# Swapping side chains in a nanobody against a Streptomyces protein

The target is a peptidoglycan-binding domain-containing protein from Streptomyces.

Target sequence: MSVLSEGARGPEVEDLQRRLKRSLCLCYLLGPVNGVYDRNVTRAVSSYQASRKVEGDANGVYGINTRRALEAETS

Starting nanobody, numbered sequentially along the chain: QVQLQESGGGLVQSGGSLRLSCAASRNIRDFLAMGWYRQAPGNQRELVASISSRGITDYVDSVKGRFTISRDIAENTVYLQMNSLNPEDTAVYYCKGATLEYGEFNDYWGKGTQVTVSS

Predicted starting complex, target first:
């Protein structure tokens, strides 16, 4: 179980990017699925957290609460 | 194969305006979203503005109130109207489109157009 934040790379970031593109927040529709957690992913995660009123994780950080919400929405 | 072609870049004085165009080789209603990124020297390519297939727009904070994204479906073109330009807006601007076809996301980029804002 990993918390993802700016600078992270790999398959878990790819999965995050795909889920953000499928989410109803429409916060990452243009974003690439390239496995790189860059500033654009940070902004998209922050937007998702705000739109879904996710609490408990740092702003723009894909922690357990944000993961739980996004995975439930995109399962 | 999708091609995106930008135009409208150039040199403009601070306070001025430019309108960028992005012509697509296929129906722009086929995209989940289209939009504009920019990259200044030494920086990452970053989102500027986007418009979804349903017409919902999004802007980064630094351009809100100054930039407007729009589209003309009949002309297969997406526009970025840039007003009140300042030197910090200097960058190469890239048109981008994203599709979802047969469960796969695909990205398409234009070649970029230079925008230079002088003081």
């Amino acid at each position: 179980m990993s918390v993802l934040s700016e600078g992270a790379r790999g398959p878990e970031v790819e999965d995050l990017q795909r889920r953000l593109k499928r989410s109803l927040c429409l916060c990452y529709l243009l974003g690439p699925v390239n496995g790189v957690y860059d500033r654009n992913v940070t902004r998209a995660v922050s937007s998702y957290q705000a739109s879904r009123k996710v609490e408990g994780d740092a702003n723009g950080v894909y922690g357990i609460n944000t993961r739980r919400a996004l995975e439930a929405e995109t399962s | 194969q999708v091609q995106l072609q930008e135009s409208g870049g150039g040199l403009v004085q601070s306070g001025g305006s430019l309108r960028l165009s992005c012509a697509a080789s296929r129906n722009i209603r086929d995209f989940l979203a289209m939009g504009w990124y920019r990259q200044a020297p030494g920086n990452q390519r970053e989102l500027v503005a986007s418009i979804s297939s349903r017409g919902i727009t999004d802007y980064v904070d630094s351009v809100k109130g100054r930039f407007t994204i729009s589209r003309d479906i009949a002309e297969n073109t997406v526009y970025l109207q840039m007003n009140s330009l300042n030197p910090e807006d200097t960058a190469v601007y890239y048109c981008k489109g994203a599709t979802l076809e047969y469960g796969e996301f695909n990205d398409y980029w234009g070649k970029g157009t230079q925008v230079t804002v002088s003081s």

All structures and binding effects here are model predictions, and experiments might show something different.

## M34->F

Swapping M34 in the nanobody's CDR1 for phenylalanine is predicted to impair binding severely. The methionine only grazes target L30, and the mutant cannot be placed reliably on the target. So faint a contact explains little, though the rigid ring may disturb the nanobody's own packing. The starting design remains the current lead.

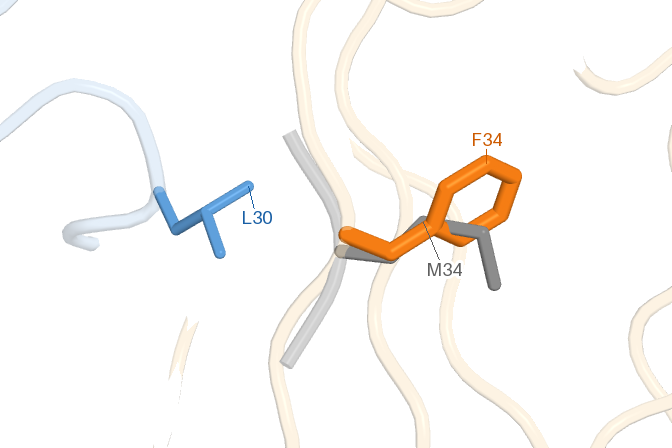
M34->F beside target L30, with the old side chain in gray, the new one in orange and the target in blue. These views use one predicted model apiece and draw its polar contacts as dashes; the discussion ignores those that don't recur across predictions.

## A33->W

With A33->W, also in CDR1, predicted affinity falls sharply. The alanine's methyl group rests against target L29 and L30, whereas the tryptophan mutant has no dependable binding mode. There is probably too little room beside these leucines for a double ring.

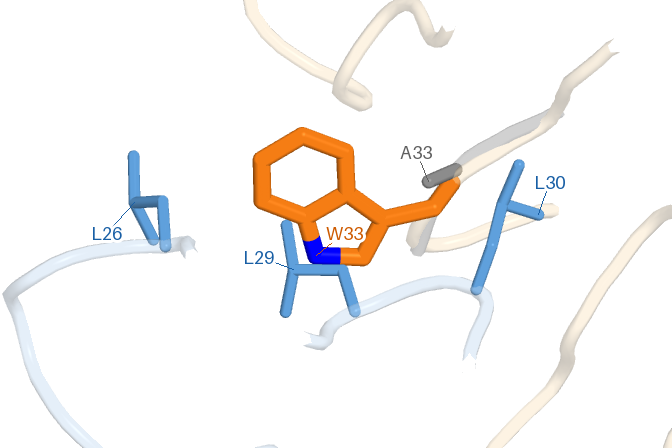
A33->W laid onto the earlier design's pose, with target L26, L29 and L30.

## G35->S

The CDR1 mutant G35->S is predicted to bind far worse. The glycine lies just within reach of target L30, and with serine the arrangement of the complex becomes uncertain. Even a small side chain may crowd the leucine or neighbouring nanobody residues.

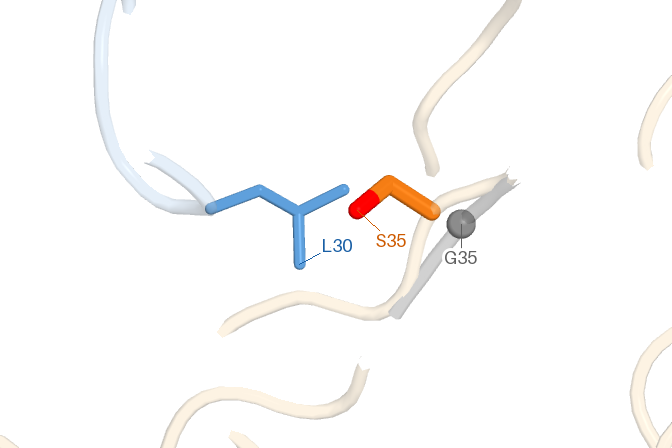
G35->S superimposed on the earlier design's pose, next to target L30.

## K96->R

In CDR3, K96->R is predicted to be strongly deleterious. The lysine lies against target L30 and donates a hydrogen bond to its backbone. Arginine keeps the positive charge, yet no convincing complex emerges, which suggests that its broad guanidinium group fits this spot poorly.

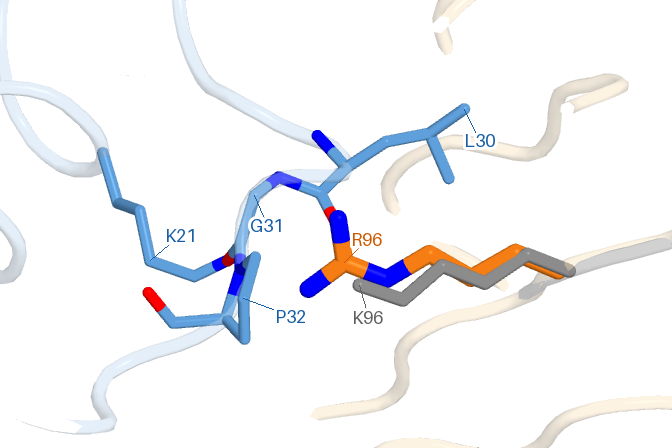
K96->R laid onto the earlier design's pose, among target K21, L30, G31 and P32.

## K96->S

With K96->S at the same position, the modelled interface improves, and this mutant becomes the current lead. Serine gives up the lysine's hydrogen bond and only brushes target L30.

Contacts shift elsewhere too. Nanobody S50 and A98 lose their packing against target L30, while S50 and S52 settle against target L26 and framework Q44 meets target D38. A short side chain at position 96 may let the nanobody seat itself differently, in a way that outweighs the lost bond.

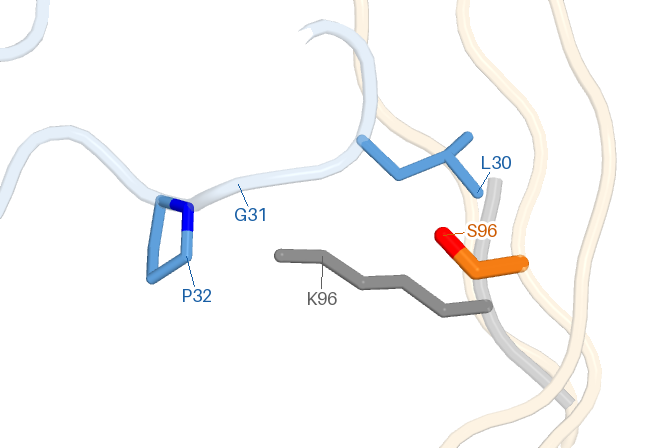
K96->S with target L30, G31 and P32.

## D107->Y

Predicted affinity drops steeply with the CDR3 swap D107->Y. In the current lead, the aspartate forms a salt bridge with target K21, while the tyrosine mutant finds no well-defined position on the target. Trading that charge pair for a bulky neutral ring is the likely cause.

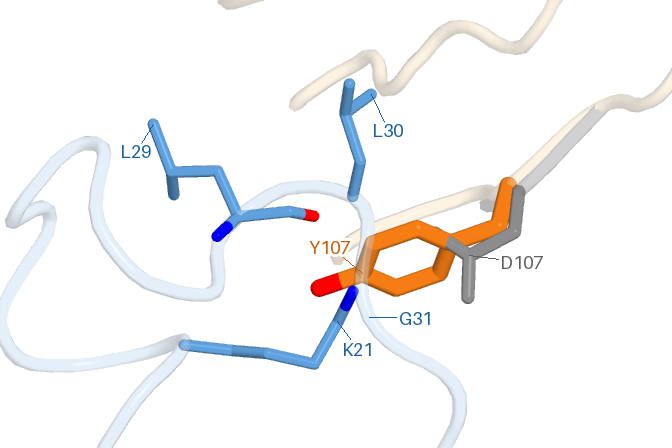
D107->Y overlaid on the earlier design's pose, with target K21, L29, L30 and G31.

## A98->K

A98->K, also in CDR3, is predicted to impair binding greatly. The alanine makes only glancing contact with target L29 and L30, and with lysine the complex can no longer be modelled with confidence. A long, positive side chain probably sits badly next to two leucines, with the like charge of target K21 nearby.

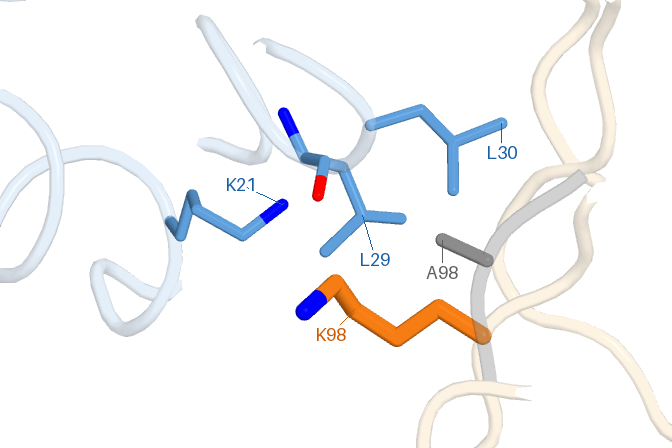
A98->K alongside target K21, L29 and L30.

## G103->D

The CDR3 mutant G103->D is predicted to bind better. The glycine has no consistent contact with the target, but aspartate reaches target R22 and forms a salt bridge. The gain plausibly comes from giving a positive residue on a target helix a negative partner, with no existing contact to sacrifice at this position. The current lead now carries K96->S and G103->D.

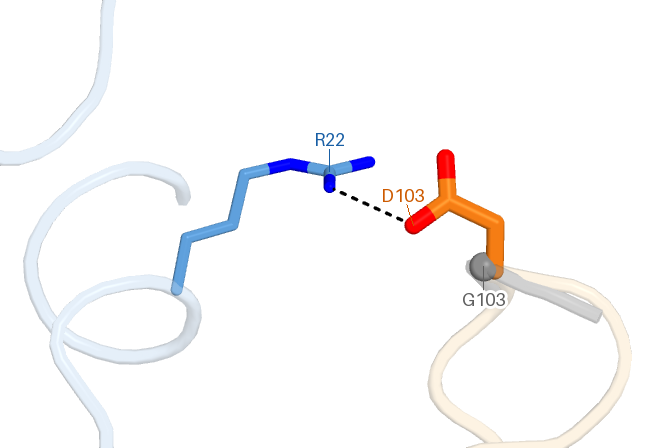
G103->D with target R22.

## F105->L

Further along CDR3, F105->L makes the modelled interface deteriorate badly. The phenylalanine lies against target K21 and R22, and the leucine mutant yields no trustworthy complex. Lysine and arginine have long hydrocarbon stems beneath their charged tips, and a flat ring may cover these better than a smaller, branched side chain does.

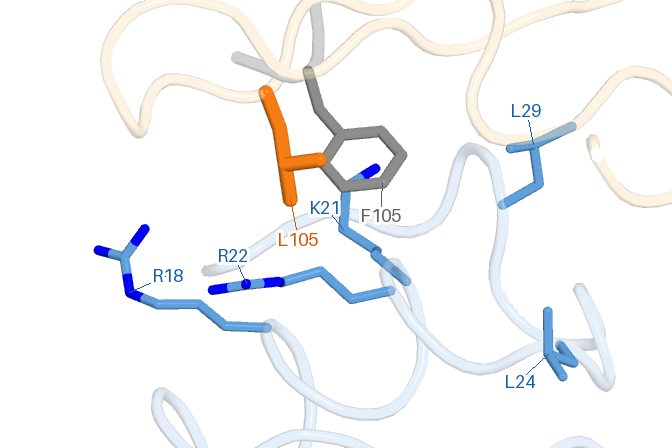
F105->L amid target R18, K21, R22, L24 and L29.

## D107->K

Reversing a CDR3 charge with D107->K is predicted to be highly deleterious. The swap removes the acidic partner of target K21 and puts a like charge in its place, leaving the binding mode unresolved. Together with the tyrosine mutant, this points to the negative charge as what matters at position 107.

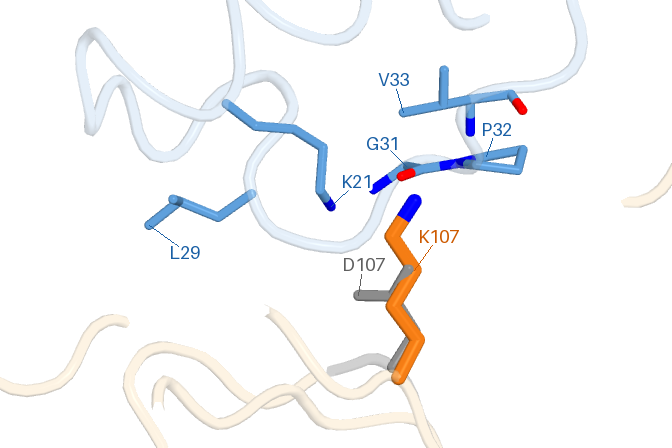
D107->K laid onto the earlier design's pose, with target K21, L29, G31, P32 and V33.

## S52->Y

In CDR2, S52->Y lowers predicted affinity. The serine touches target L26. Tyrosine keeps that contact, adds a hydrogen bond to the L26 backbone and reaches target L29, which nanobody F105 now meets as well.

However, framework Y37 loses its contact with target L30. The larger ring may nudge the nanobody away from a more valuable interaction, so new local contacts need not add up to a better design. The current lead keeps its serine.

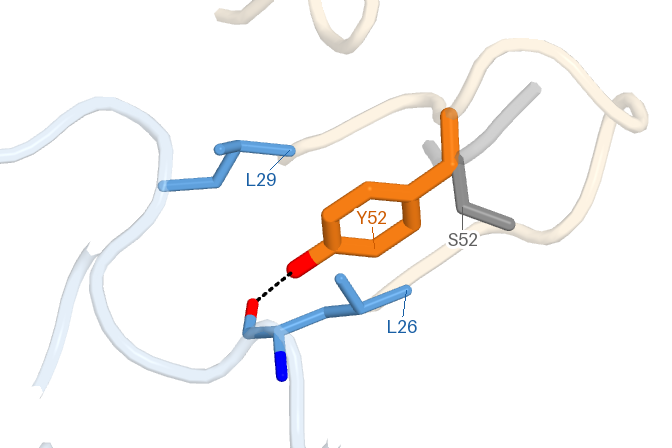
S52->Y next to target L26 and L29.

## D58->S

The modelled interface deteriorates markedly with D58->S in CDR2. The aspartate both leans on target L26 and forms a salt bridge with target R43. Serine retains only the leucine contact, and the neighbouring nanobody residue Y59 loses its backbone hydrogen bond to R43. The charge pair seems to hold the arginine where it can make that second interaction.

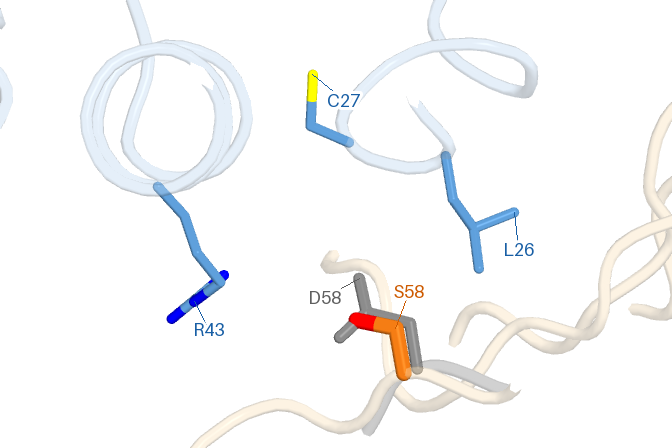
D58->S with target L26, C27 and R43.

## S50->L

S50->L, another CDR2 mutant, is predicted to bind much worse. Serine and leucine both sit against target L26, so the contacts do not account for the difference. A hydrophobic neighbour on the target is evidently no guarantee that a larger hydrophobic side chain will suit.

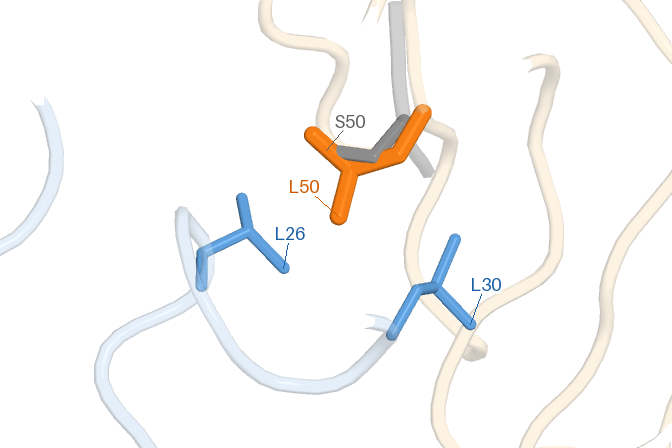
S50->L beside target L26 and L30.

## F105->M

Back in CDR3, predicted affinity falls a long way with F105->M. The ring that covered target K21 and R22 is gone, and the mutant's placement is uncertain. Methionine is hydrophobic and flexible, but like leucine it lacks a flat aromatic face, which suggests that shape matters here.

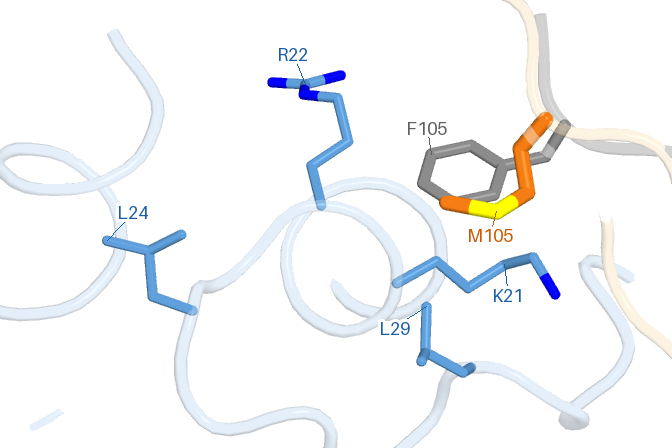
F105->M among target K21, R22, L24 and L29.

## F105->W

The aromatic swap F105->W is predicted to be strongly deleterious. Tryptophan stays against target K21 but exchanges the contact with target R22 for one with L29. Aromatic character alone therefore seems insufficient. Phenylalanine probably has the size and shape to span K21 and R22, which none of the three replacements reproduces.

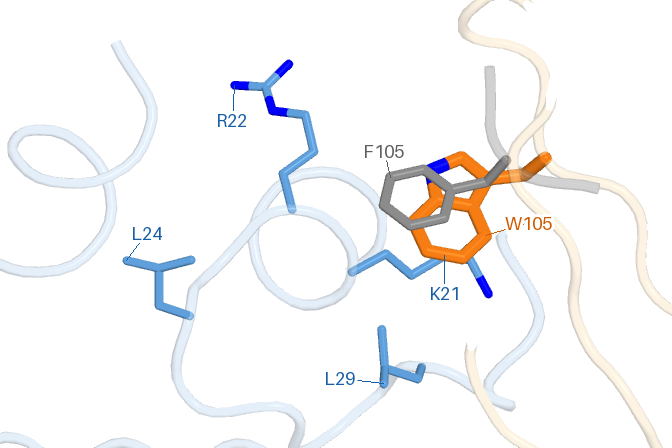
F105->W with target K21, R22, L24 and L29.

## S50->R

In CDR2, S50->R is predicted to impair binding heavily. The serine fits against target L26, whereas arginine leaves the nanobody without a reliable docking position. Since both a hydrophobic and a charged replacement fare poorly, limited space is the simplest explanation.

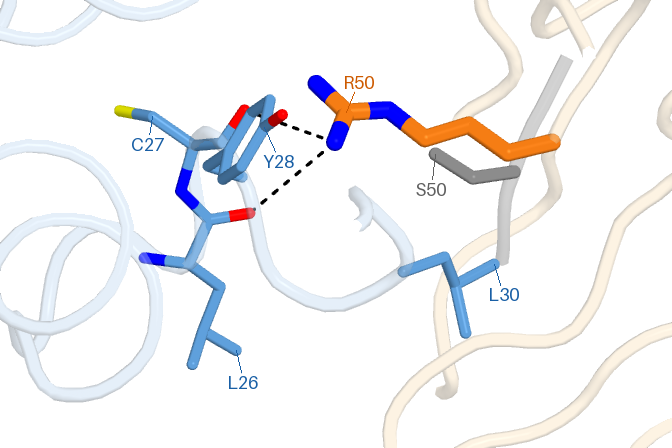
S50->R near target L26, C27, Y28 and L30.

## A98->T

The CDR3 swap A98->T is predicted to be beneficial, and it joins the current lead. Where alanine only skims target L29 and L30, threonine makes a hydrogen bond to the backbone of L29. Even a hydrophobic loop offers polar backbone groups, and threonine appears compact enough to reach one without the length and charge that lysine brought.

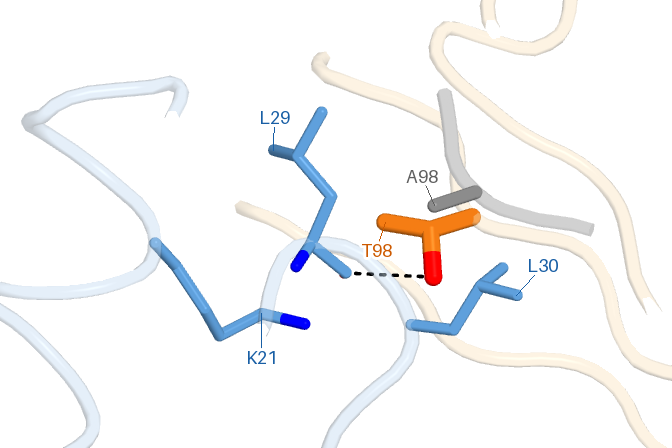
A98->T alongside target K21, L29 and L30.

## The final design: K96->S, G103->D and A98->T

The best design overall carries these three CDR3 swaps. Its interface is modelled with confidence, and it is predicted to bind far better than the starting nanobody.

Final sequence: QVQLQESGGGLVQSGGSLRLSCAASRNIRDFLAMGWYRQAPGNQRELVASISSRGITDYVDSVKGRFTISRDIAENTVYLQMNSLNPEDTAVYYCSGTTLEYDEFNDYWGKGTQVTVSS

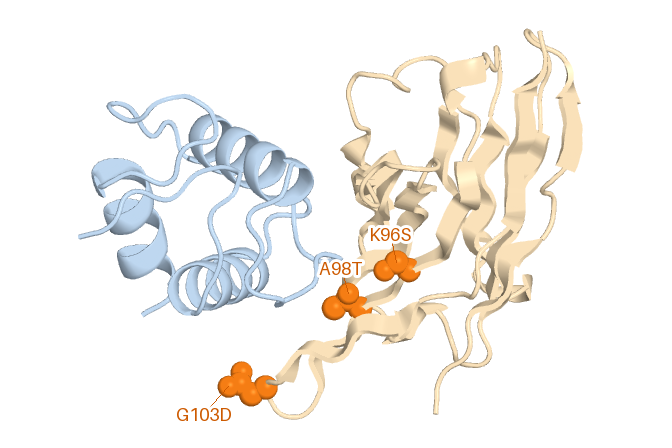
The whole final complex, with the target in pale blue, the nanobody in pale orange and the side chains that differ from the start as orange spheres.

## What this target wants from a binder

Around the target's loop leucines, L26, L29 and L30, the predictions favor small side chains. On the nanobody, that means A33 and G35 in CDR1, S50 and S52 in CDR2, and S96 and T98 in CDR3, with the threonine bonding to the target backbone. Methionine is preferred to phenylalanine at position 34.

For the positive residues on the target's helices, they favor acidic partners: nanobody D58 for target R43, D103 for R22 and D107 for K21. Phenylalanine is the best of the residues tried at position 105, where it lies across target K21 and R22.

Other modelled contacts come from nanobody positions that were never swapped. Y37 meets target L30, Q44 meets target D38 and R39, R45 and L47 make backbone hydrogen bonds to target N40, and Y59 and V60 engage target R43.

The predictions argue against adding bulk near the leucines, placing long positive side chains at nanobody positions 50, 96 or 98, and giving up the negative charge at 58 or 107.